Replacement variants of a minibinder against glutamate N-acetyltransferase

Target, glutamate N-acetyltransferase (possibly a single domain of the protein): MIAADGEGASKLLECTVSGAKDVPTAKIVAKSVICSSLLKAAMFGADANWGRVLCAIGYSGADVDIEKIDVAFSSAKGTVSVCKQGSGIDFSEEKAKEILLEKEIGIEIQLNAGTAKAVAWGCDLTYDYVKINGDYRS

Starting minibinder, 68 residues: QFTSEHDKDGDLIIQDAKGNAVIVDAPGAEFRLQSNGEVVVFYYSKEPEFIAFANRMREKVQEALRAA

Predicted complex (target, then binder):
């Protein structure tokens, strides 16, 4: 019998931004995506929520053309493309769930505006979780 | 070949001359890039899951730097 949600297990999230016009753009996008609480919640729930990815990109303030953005999710179980040119595309929800149930998730973003790249790693655990469960002393 | 800094949130940012960037956002740990190219971790958290997470992250970052 399982109480896995109480063990503190987390997913490793890898956000790869490719095709940025410059390094600052790639960094801003990757950072915003990996830090997005809404996207972290979607990843925890194995929800292939490309809209939250685009929302995080928009919130970043990066100078990008949304209509050029492609998004895919990946893991050891494969890759599912979920957004092309800023719009959702048809994808298998069953395959997407299989991919996103894994413990290491890739979020792949192609900006189609250049050759700059950034990779950000994070997890679905938040800073508040660390403060609550950690034994921090100032 | 690589430059590194910590941003205002404490995340390690590593850049190469070609414009590629590596960002590490790990709760409970601080990552640093040493001058010899090694990525090292300083843990703030004592929780085993955060330590294990940080260690896996260090391995991924180190591999990414070797591939660059």
């Amino acid at each position: 019998m399982i109480a896995a949600d109480g063990e503190g297990a987390s997913k490793l999230l890898e956000c790869t931004v490719s095709g940025a016009k410059d390094v600052p753009t790639a960094k801003i996008v990757a950072k915003s995506v990996i830090c997005s609480s809404l996207l972290k919640a979607a990843m925890f729930g194995a929800d292939a929520n490309w809209g939250r990815v685009l929302c995080a990109i928009g919130y970043s303030g990066a100078d990008v053309d949304i209509e050029k953005i492609d998004v895919a999710f990946s893991s050891a179980k494969g890759t599912v493309s979920v957004c092309k040119q800023g719009s959702g595309i048809d994808f298998s929800e069953e395959k997407a769930k299989e991919i996103l149930l894994e413990k290491e998730i890739g979020i792949e973003i192609q900006l189609n505006a250049g050759t700059a790249k950034a990779v950000a790693w994070g997890c679905d655990l938040t800073y508040d979780y660390v403060k609550i469960n950690g034994d921090y002393r100032s | 070949q690589f430059t590194s800094e910590h941003d205002k949130d404490g995340d390690l940012i590593i850049q190469d001359a070609k414009g590629n960037a590596v960002i590490v956002d790990a709760p409970g740990a601080e990552f640093r890039l040493q001058s010899n190219g090694e990525v090292v971790v300083f843990y703030y958290s004592k929780e085993p899951e955060f330590i294990a997470f940080a260690n896996r992250m260090r391995e991924k970052v180190q591999e990414a730097l070797r591939a660059a």

The site centres on a target strand running from K117 to C123, with which the binder's third strand pairs through backbone hydrogen bonds at A21, I23 and D25. On one side, a target helix presents V23, K27, K31, I34 and C35, and its K31 forms salt bridges with binder D7, D9 and D11. On the other, the binder's helix lies across target L12, W121 and C123 and reaches target E104.

All structures are modelled, and the effect of each replacement on binding is computed rather than measured. Each variant is made from, and compared with, the working design, meaning the best sequence up to that point.

1. With F53E in place, the binder is predicted to hold the target more loosely. F53, on the binder's helix, rests against target L12 and C123, whereas the glutamate variant cannot be placed reliably on the target. A carboxylate is probably costly to bury against this nonpolar patch. The starting sequence remains the working design.

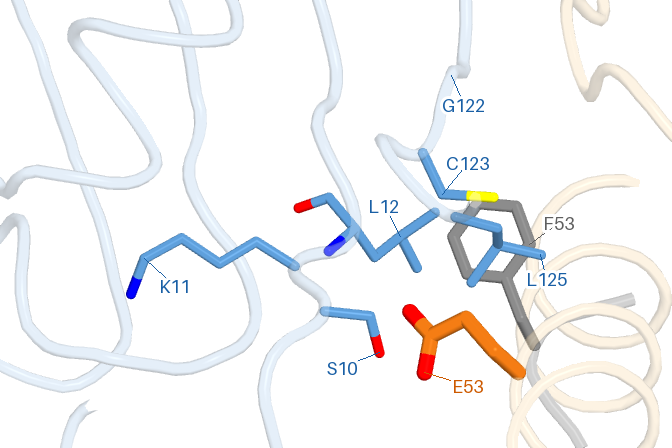
F53E near target S10, K11, L12 and C123, with the old side chain in gray, the new one in orange and target residues in blue. In every panel, a dashed line is a polar contact in that particular model; the text follows the consensus of the predictions, so the two can differ.

2. The pair Y44F and R56K is classified computationally as strongly affinity-reducing. Before the change, binder loop residue Y44 lies against target Y136, and helix residue R56 only grazes target E104. Both replacements are conservative, removing a hydroxyl and exchanging one cation for another, yet no dependable model of the complex results. The old contacts do not explain so large a loss, and neither replacement is kept.

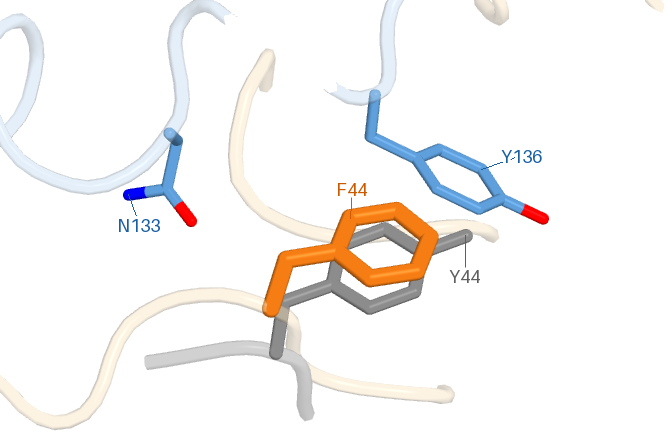
Y44F beside target N133 and Y136.

3. With I23Y applied, binding is expected to be reduced. Binder I23 sits in the middle of the paired strand, its backbone bonded to target V119 and W121 and its side chain fitted among target K27, K31 and A120. The tyrosine variant has no well-defined bound arrangement, plausibly because its long ring overfills that space. Isoleucine stays.

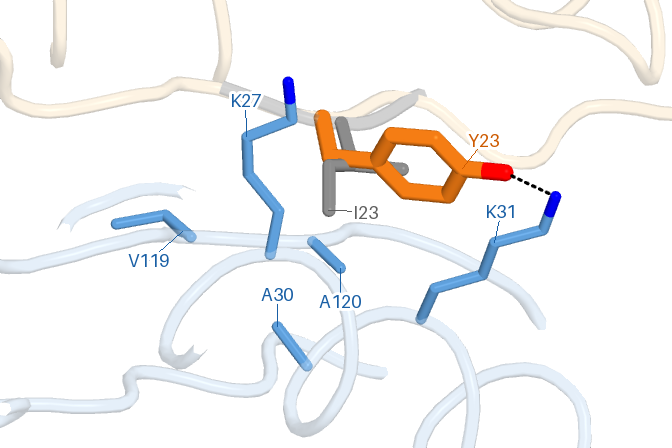
I23Y among target K27, A30, K31, V119 and A120.

4. Once D25A is introduced, the binder is predicted to bind about as before. Alanine preserves the backbone hydrogen bond to target W121, which suggests that the aspartate side chain adds little. The binder does shift, separating its I23 from target K31 and its Y44 from target Y136, but at no evident cost. The replacement is not carried forward.

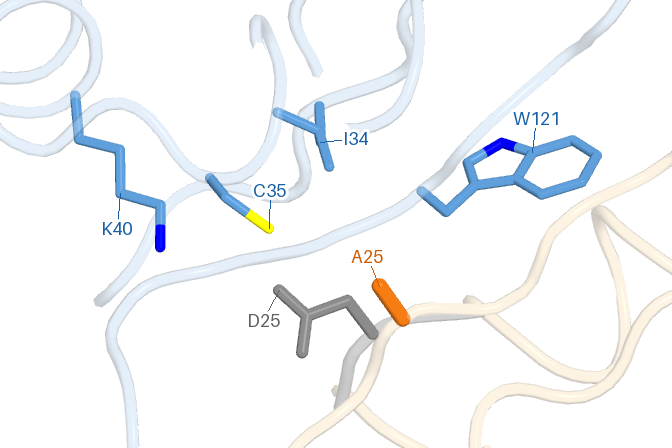
D25A with target I34, C35, K40 and W121.

5. Together, D7N and R56M are classed as strongly reducing the predicted affinity. D7, on the binder's first strand, forms a salt bridge with target K31 that neutral asparagine cannot reproduce, and methionine removes a positive charge near target E104. Either loss of charge could matter, but the variant's placement is too uncertain to show new contacts. Both are set aside.

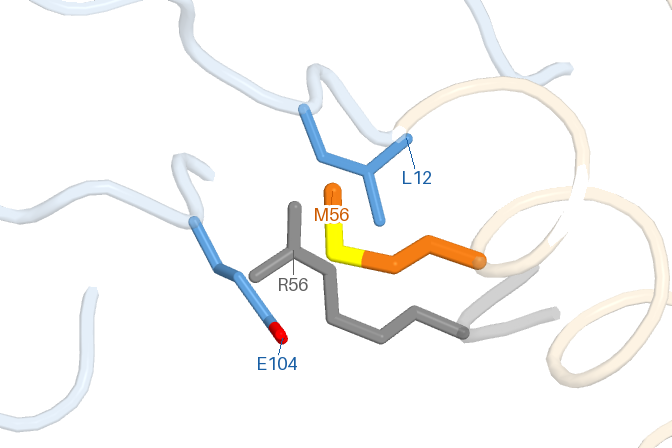
R56M near target L12 and E104.

6. With D25H and A26L applied, predicted binding is greatly enhanced. H25 retains the backbone bond to target W121, while its ring lies against target I34 and C35 and hydrogen-bonds to target K40. In the adjoining loop, L26 reaches target C123, where alanine had no steady partner. Elsewhere, binder F53 gains target K11, while binder I13, F50 and M57 lose contact with target K27, L125 and L12, respectively. Since D25A is neutral, the gain probably reflects added contact more than removal of the acid, although the share of each replacement is unknown. Both enter the working design.

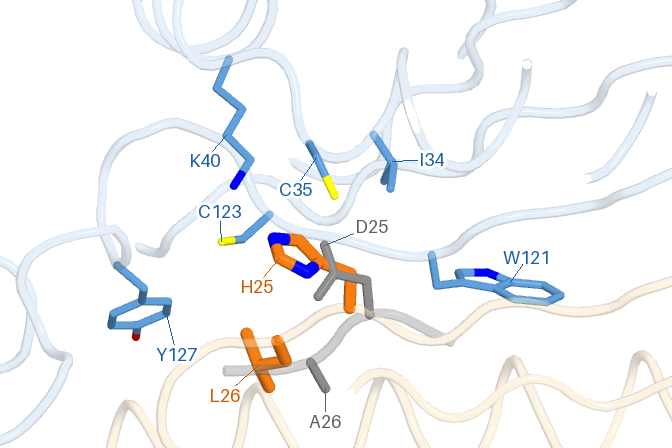
D25H and A26L with target I34, C35, K40, W121 and C123.

7. Carrying Q15N, the binder is expected to hold the target about as tightly as before. Q15, on the second strand, only brushes target V23 and K27 in the working design, and the shorter asparagine forms a hydrogen bond to that lysine. Such a bond may do little more than replace one to water. Glutamine is retained.

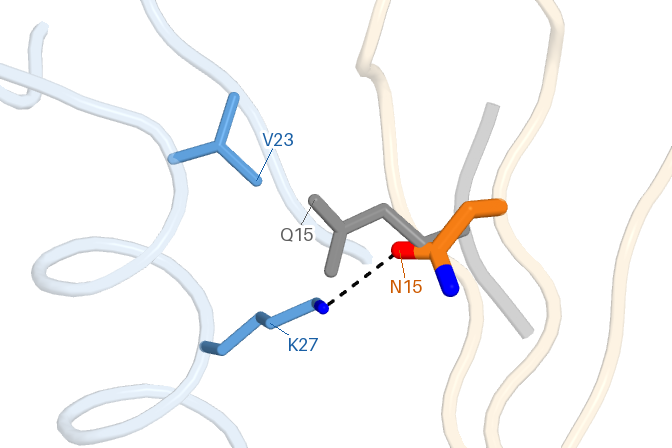
Q15N beside target V23 and K27.

8. A21I is classified computationally as affinity-enhancing. The alanine side chain on the binder's pairing strand touches only target K27, whereas isoleucine also reaches target V23 and A118. The backbone bond to target V119 persists, although that to K117 is absent from this model. Binder M57 regains target L12, while binder I23 and L26 lose target K27 and C123, respectively. Isoleucine suits a strand and probably fills nonpolar space between the target's helix and strand. It joins the working design.

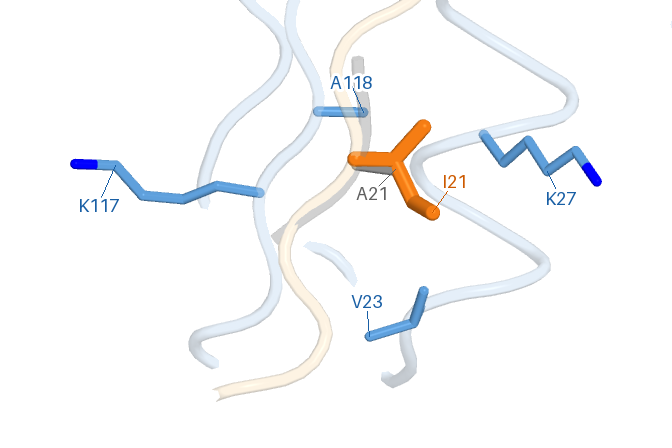
A21I among target V23, K27, K117 and A118.

9. With E5N and D11E applied, modelled binding is greatly reduced. Binder E5 has only a marginal contact with target K27, and asparagine has no steady partner. At binder position 11, glutamate maintains the salt bridge to target K31. Binder L26 recovers target C123 as M57 loses target L12. Less negative charge near the lysines, or strain from the longer acid, might contribute, but these modest changes do not account for the size of the effect. Neither replacement is kept.

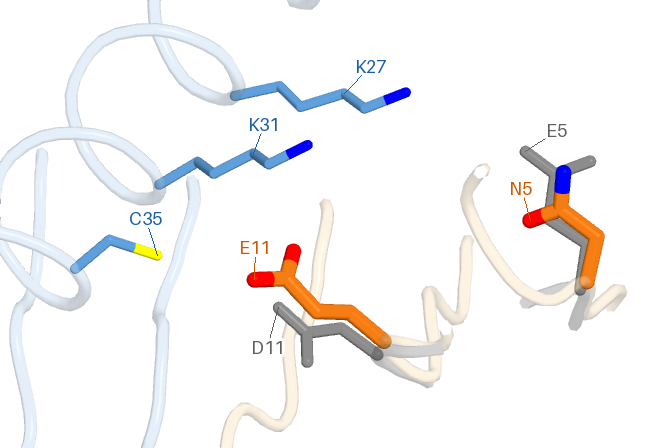
D11E and E5N with target K27, K31 and C35.

10. Once F50M is made, the binder is predicted to bind much as before. F50, on the binder's helix, now rests on target Y127, and methionine makes no lasting contact. Binder L26 and Y44 pick up target C123 and Y136, respectively, while M57 loses target L12. The aromatic contact appears to be dispensable or offset by these adjustments. The working design keeps F50.

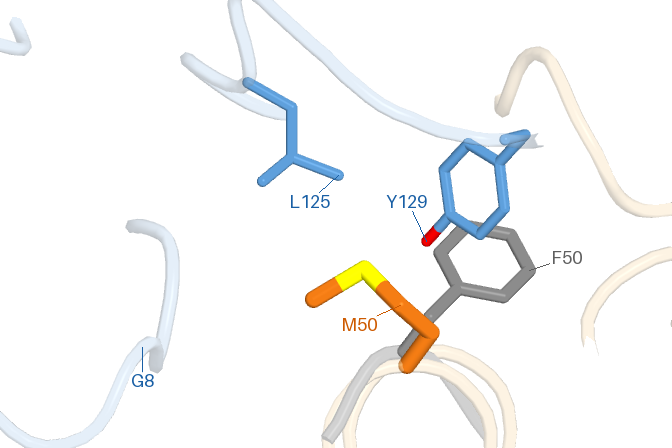
F50M near target G8, L125 and Y129, with the old binder superimposed on the new pose.

11. G19W falls in the affinity-reducing class by prediction. Glycine on the binder's third strand scarcely meets target V23, whereas tryptophan lies against it. Binder I23 also regains target K27, but the hydrogen bond from H25 to target K40 and the contact of M57 with target L12 disappear. The bulky ring may unsettle the fit further along the interface, or the backbone here may prefer glycine. G19 stays.

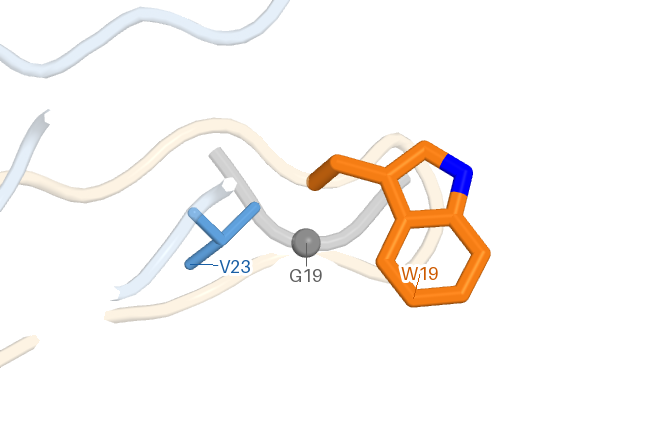
G19W beside target V23.

12. With I21E and P27Y applied, binding is expected to weaken. Glutamate at binder position 21 still touches target V23 and K27 and keeps the backbone bond to V119, but it loses target A118. In the binder's loop, tyrosine lies against target D128 and K131, where proline only skims D128. Binder I23 regains target K27, and M57 loses target L12. A charge in the space that favors isoleucine over alanine is a plausible cause, as is the loss of proline's rigidity. The pair is not carried forward.

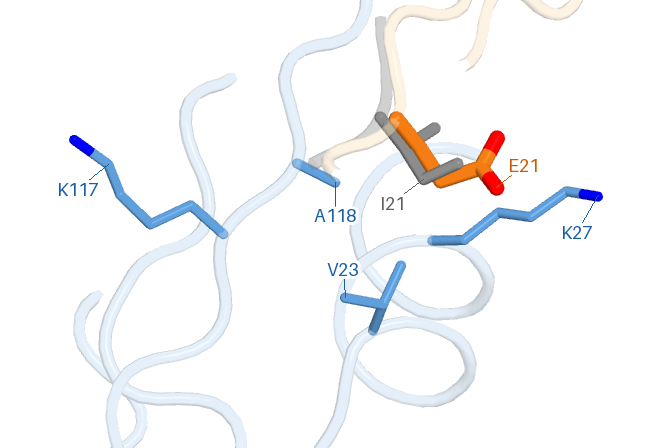
I21E among target V23, K27, K117 and A118.

13. Once V22F is introduced, the binder is predicted to bind more tightly. Valine on the pairing strand hardly reaches target V119 and W121, whereas phenylalanine settles against W121. Binder A64 also meets this tryptophan as K60 leaves it, and target K27 gains a salt bridge from binder E5 and contact with binder I23. The larger aromatic side chain probably helps by covering more of the indole ring. F22 becomes part of the working design.

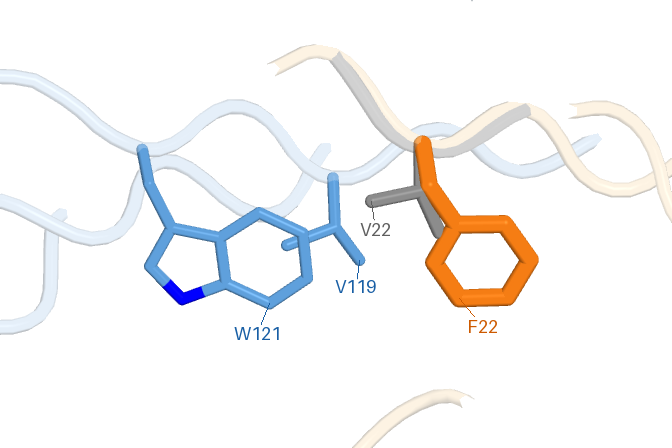
V22F with target V119 and W121.

14. E47D is classified computationally as affinity-neutral. Neither acid makes a steady contact with the target from this binder loop. Shortening the side chain while preserving its charge therefore seems to leave the interface undisturbed, and E47 is retained.

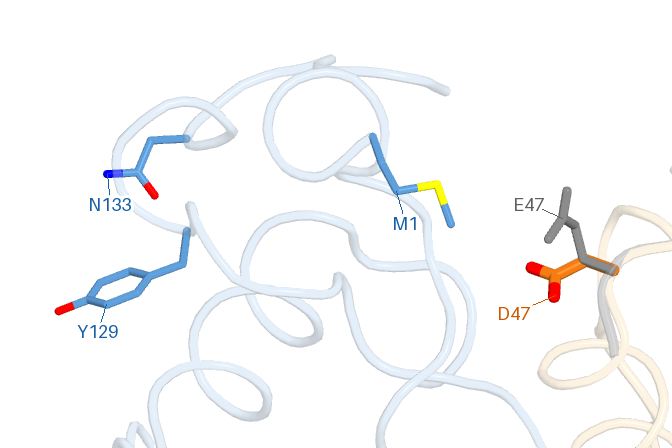
E47D shown with target M1, Y129 and N133.

15. With R56V applied, predicted binding is maintained. In the working design, binder R56 forms a salt bridge with target E104, while valine makes only glancing contact with target L12 and E104. The bridge appears expendable, perhaps because binder K60 pairs with the same glutamate. This cautions against blaming position 56 alone for variants 2 and 5, although those involve other side chains and an earlier design. Arginine stays.

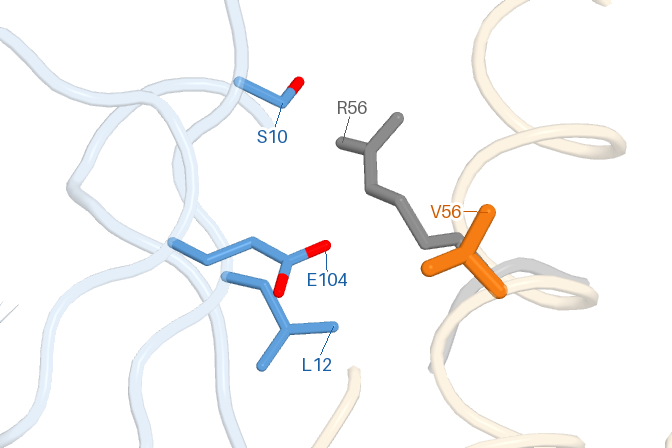
R56V near target S10, L12 and E104.

16. Bearing F53I, the binder is expected to bind about as well as before. F53 now spans target S10, K11, L12 and C123, whereas isoleucine lies toward the target loop at A9, S10 and K11. Binder E49 gains target A9 and S10, and R56 presses against target E104, but the bridge from E5 to target K27 is lost. The new contacts may balance those given up. The replacement is not taken forward.

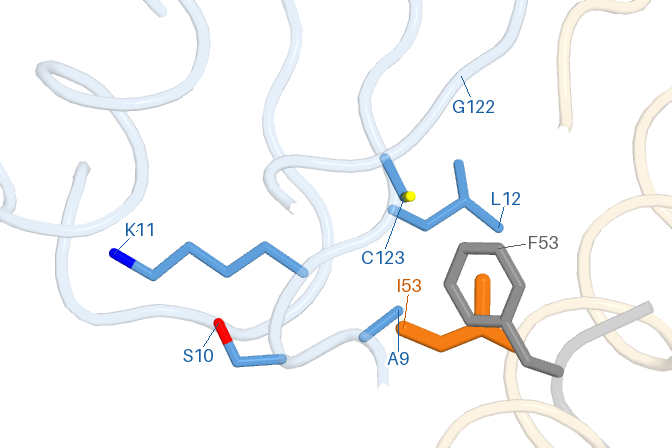
F53I with target A9, S10, K11, L12 and C123.

17. The computed classification of G28M is affinity-neutral. Glycine in this binder loop has no steady partner, and methionine extends to target Y127. Binder K60 gains target L12, while I23 loses target K27. A peripheral contact made by a flexible side chain may be worth no more than the cost of ordering it. G28 remains.

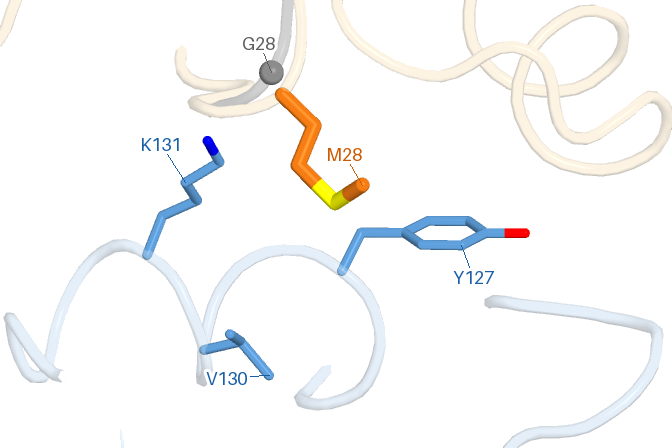
G28M near target Y127, V130 and K131.

18. With F53L applied, binding is expected to be maintained. Of the phenylalanine's partners, leucine keeps only target L12. As with isoleucine, binder R56 rests against target E104, and E5 loses its bridge to target K27. Taken with F53I and the earlier F53E, this suggests that position 53 needs nonpolar character more than an aromatic ring. The working design is unchanged.

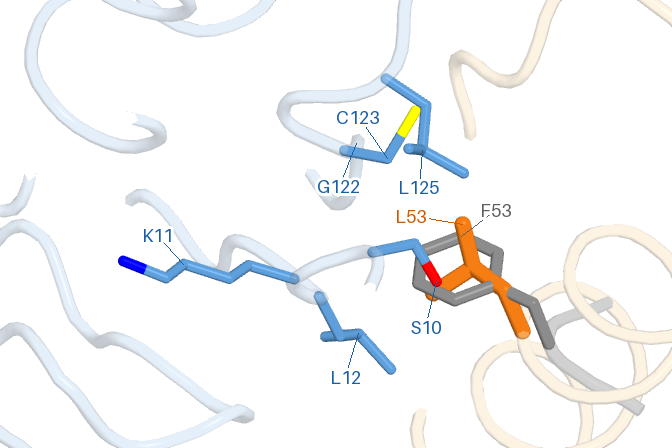
F53L with target S10, K11, L12, C123 and L125.

19. When F53L is combined with K60R, the binder is predicted to bind much as before. Leucine here touches target L12 and C123 but not S10 or K11, and arginine reproduces the lysine's salt bridge to target E104. The bridge from binder E5 to target K27 is again absent. Because F53L alone is neutral, exchanging one cation for another at position 60 appears to matter little. Neither replacement is kept.

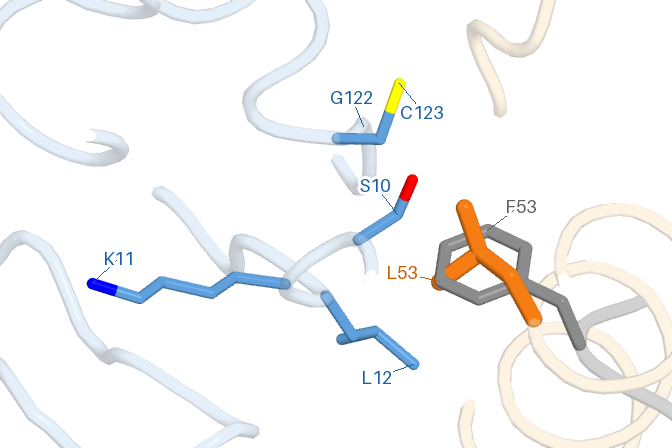
F53L among target S10, K11, L12, G122 and C123.

The best design of the series carries D25H, A26L, A21I and V22F. Its interface is modelled with confidence, and its predicted binding is far better than that of the starting sequence.

Final minibinder: QFTSEHDKDGDLIIQDAKGNIFIVHLPGAEFRLQSNGEVVVFYYSKEPEFIAFANRMREKVQEALRAA

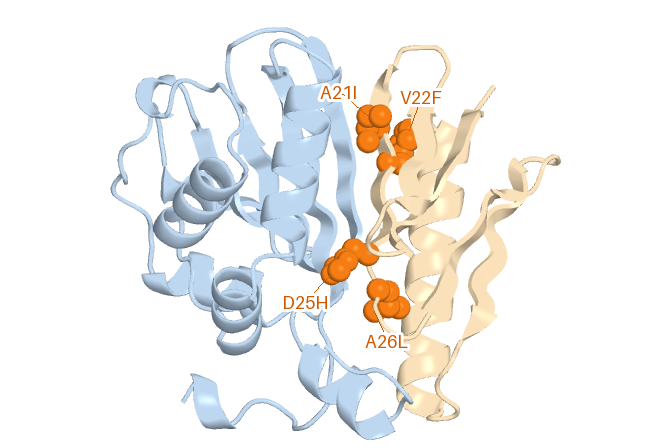
The whole final complex, with the target in pale blue, the binder in pale orange and side chains that differ from the start as orange spheres.

For this target, the predictions favor a binder strand at positions 21 to 25 that pairs with the backbone of target K117, V119 and W121 and fills the space on both sides. Isoleucine at binder position 21 suits target V23, A118 and the aliphatic part of K27, phenylalanine at 22 covers target W121, and isoleucine at 23 fits against target K27, K31 and A120. Histidine at 25, reaching target I34, C35 and K40, is favored jointly with leucine at 26, although the leucine has no steady contact in the final model.

Around this strand, the favored design meets target K31 with D7, D9 and D11, and target K27 with E5. Both variants that alter this acidic group fare much worse in prediction, but each has two replacements, so no single acid is shown to be essential. The binder's helix supplies a nonpolar face, with M57, V61 and A64 on target W121 and phenylalanine, isoleucine or leucine at 53. Lysine or arginine at 60 pairs with target E104.

The predictions disfavor glutamate at binder position 53, tyrosine at 23 and tryptophan at 19, as well as I21E with P27Y and Y44F with R56K. The replacements tried singly at 15, 28, 47, 50 and 56 make little difference, even when they add a contact. The computed gains all come from larger side chains on or immediately beside the paired strand.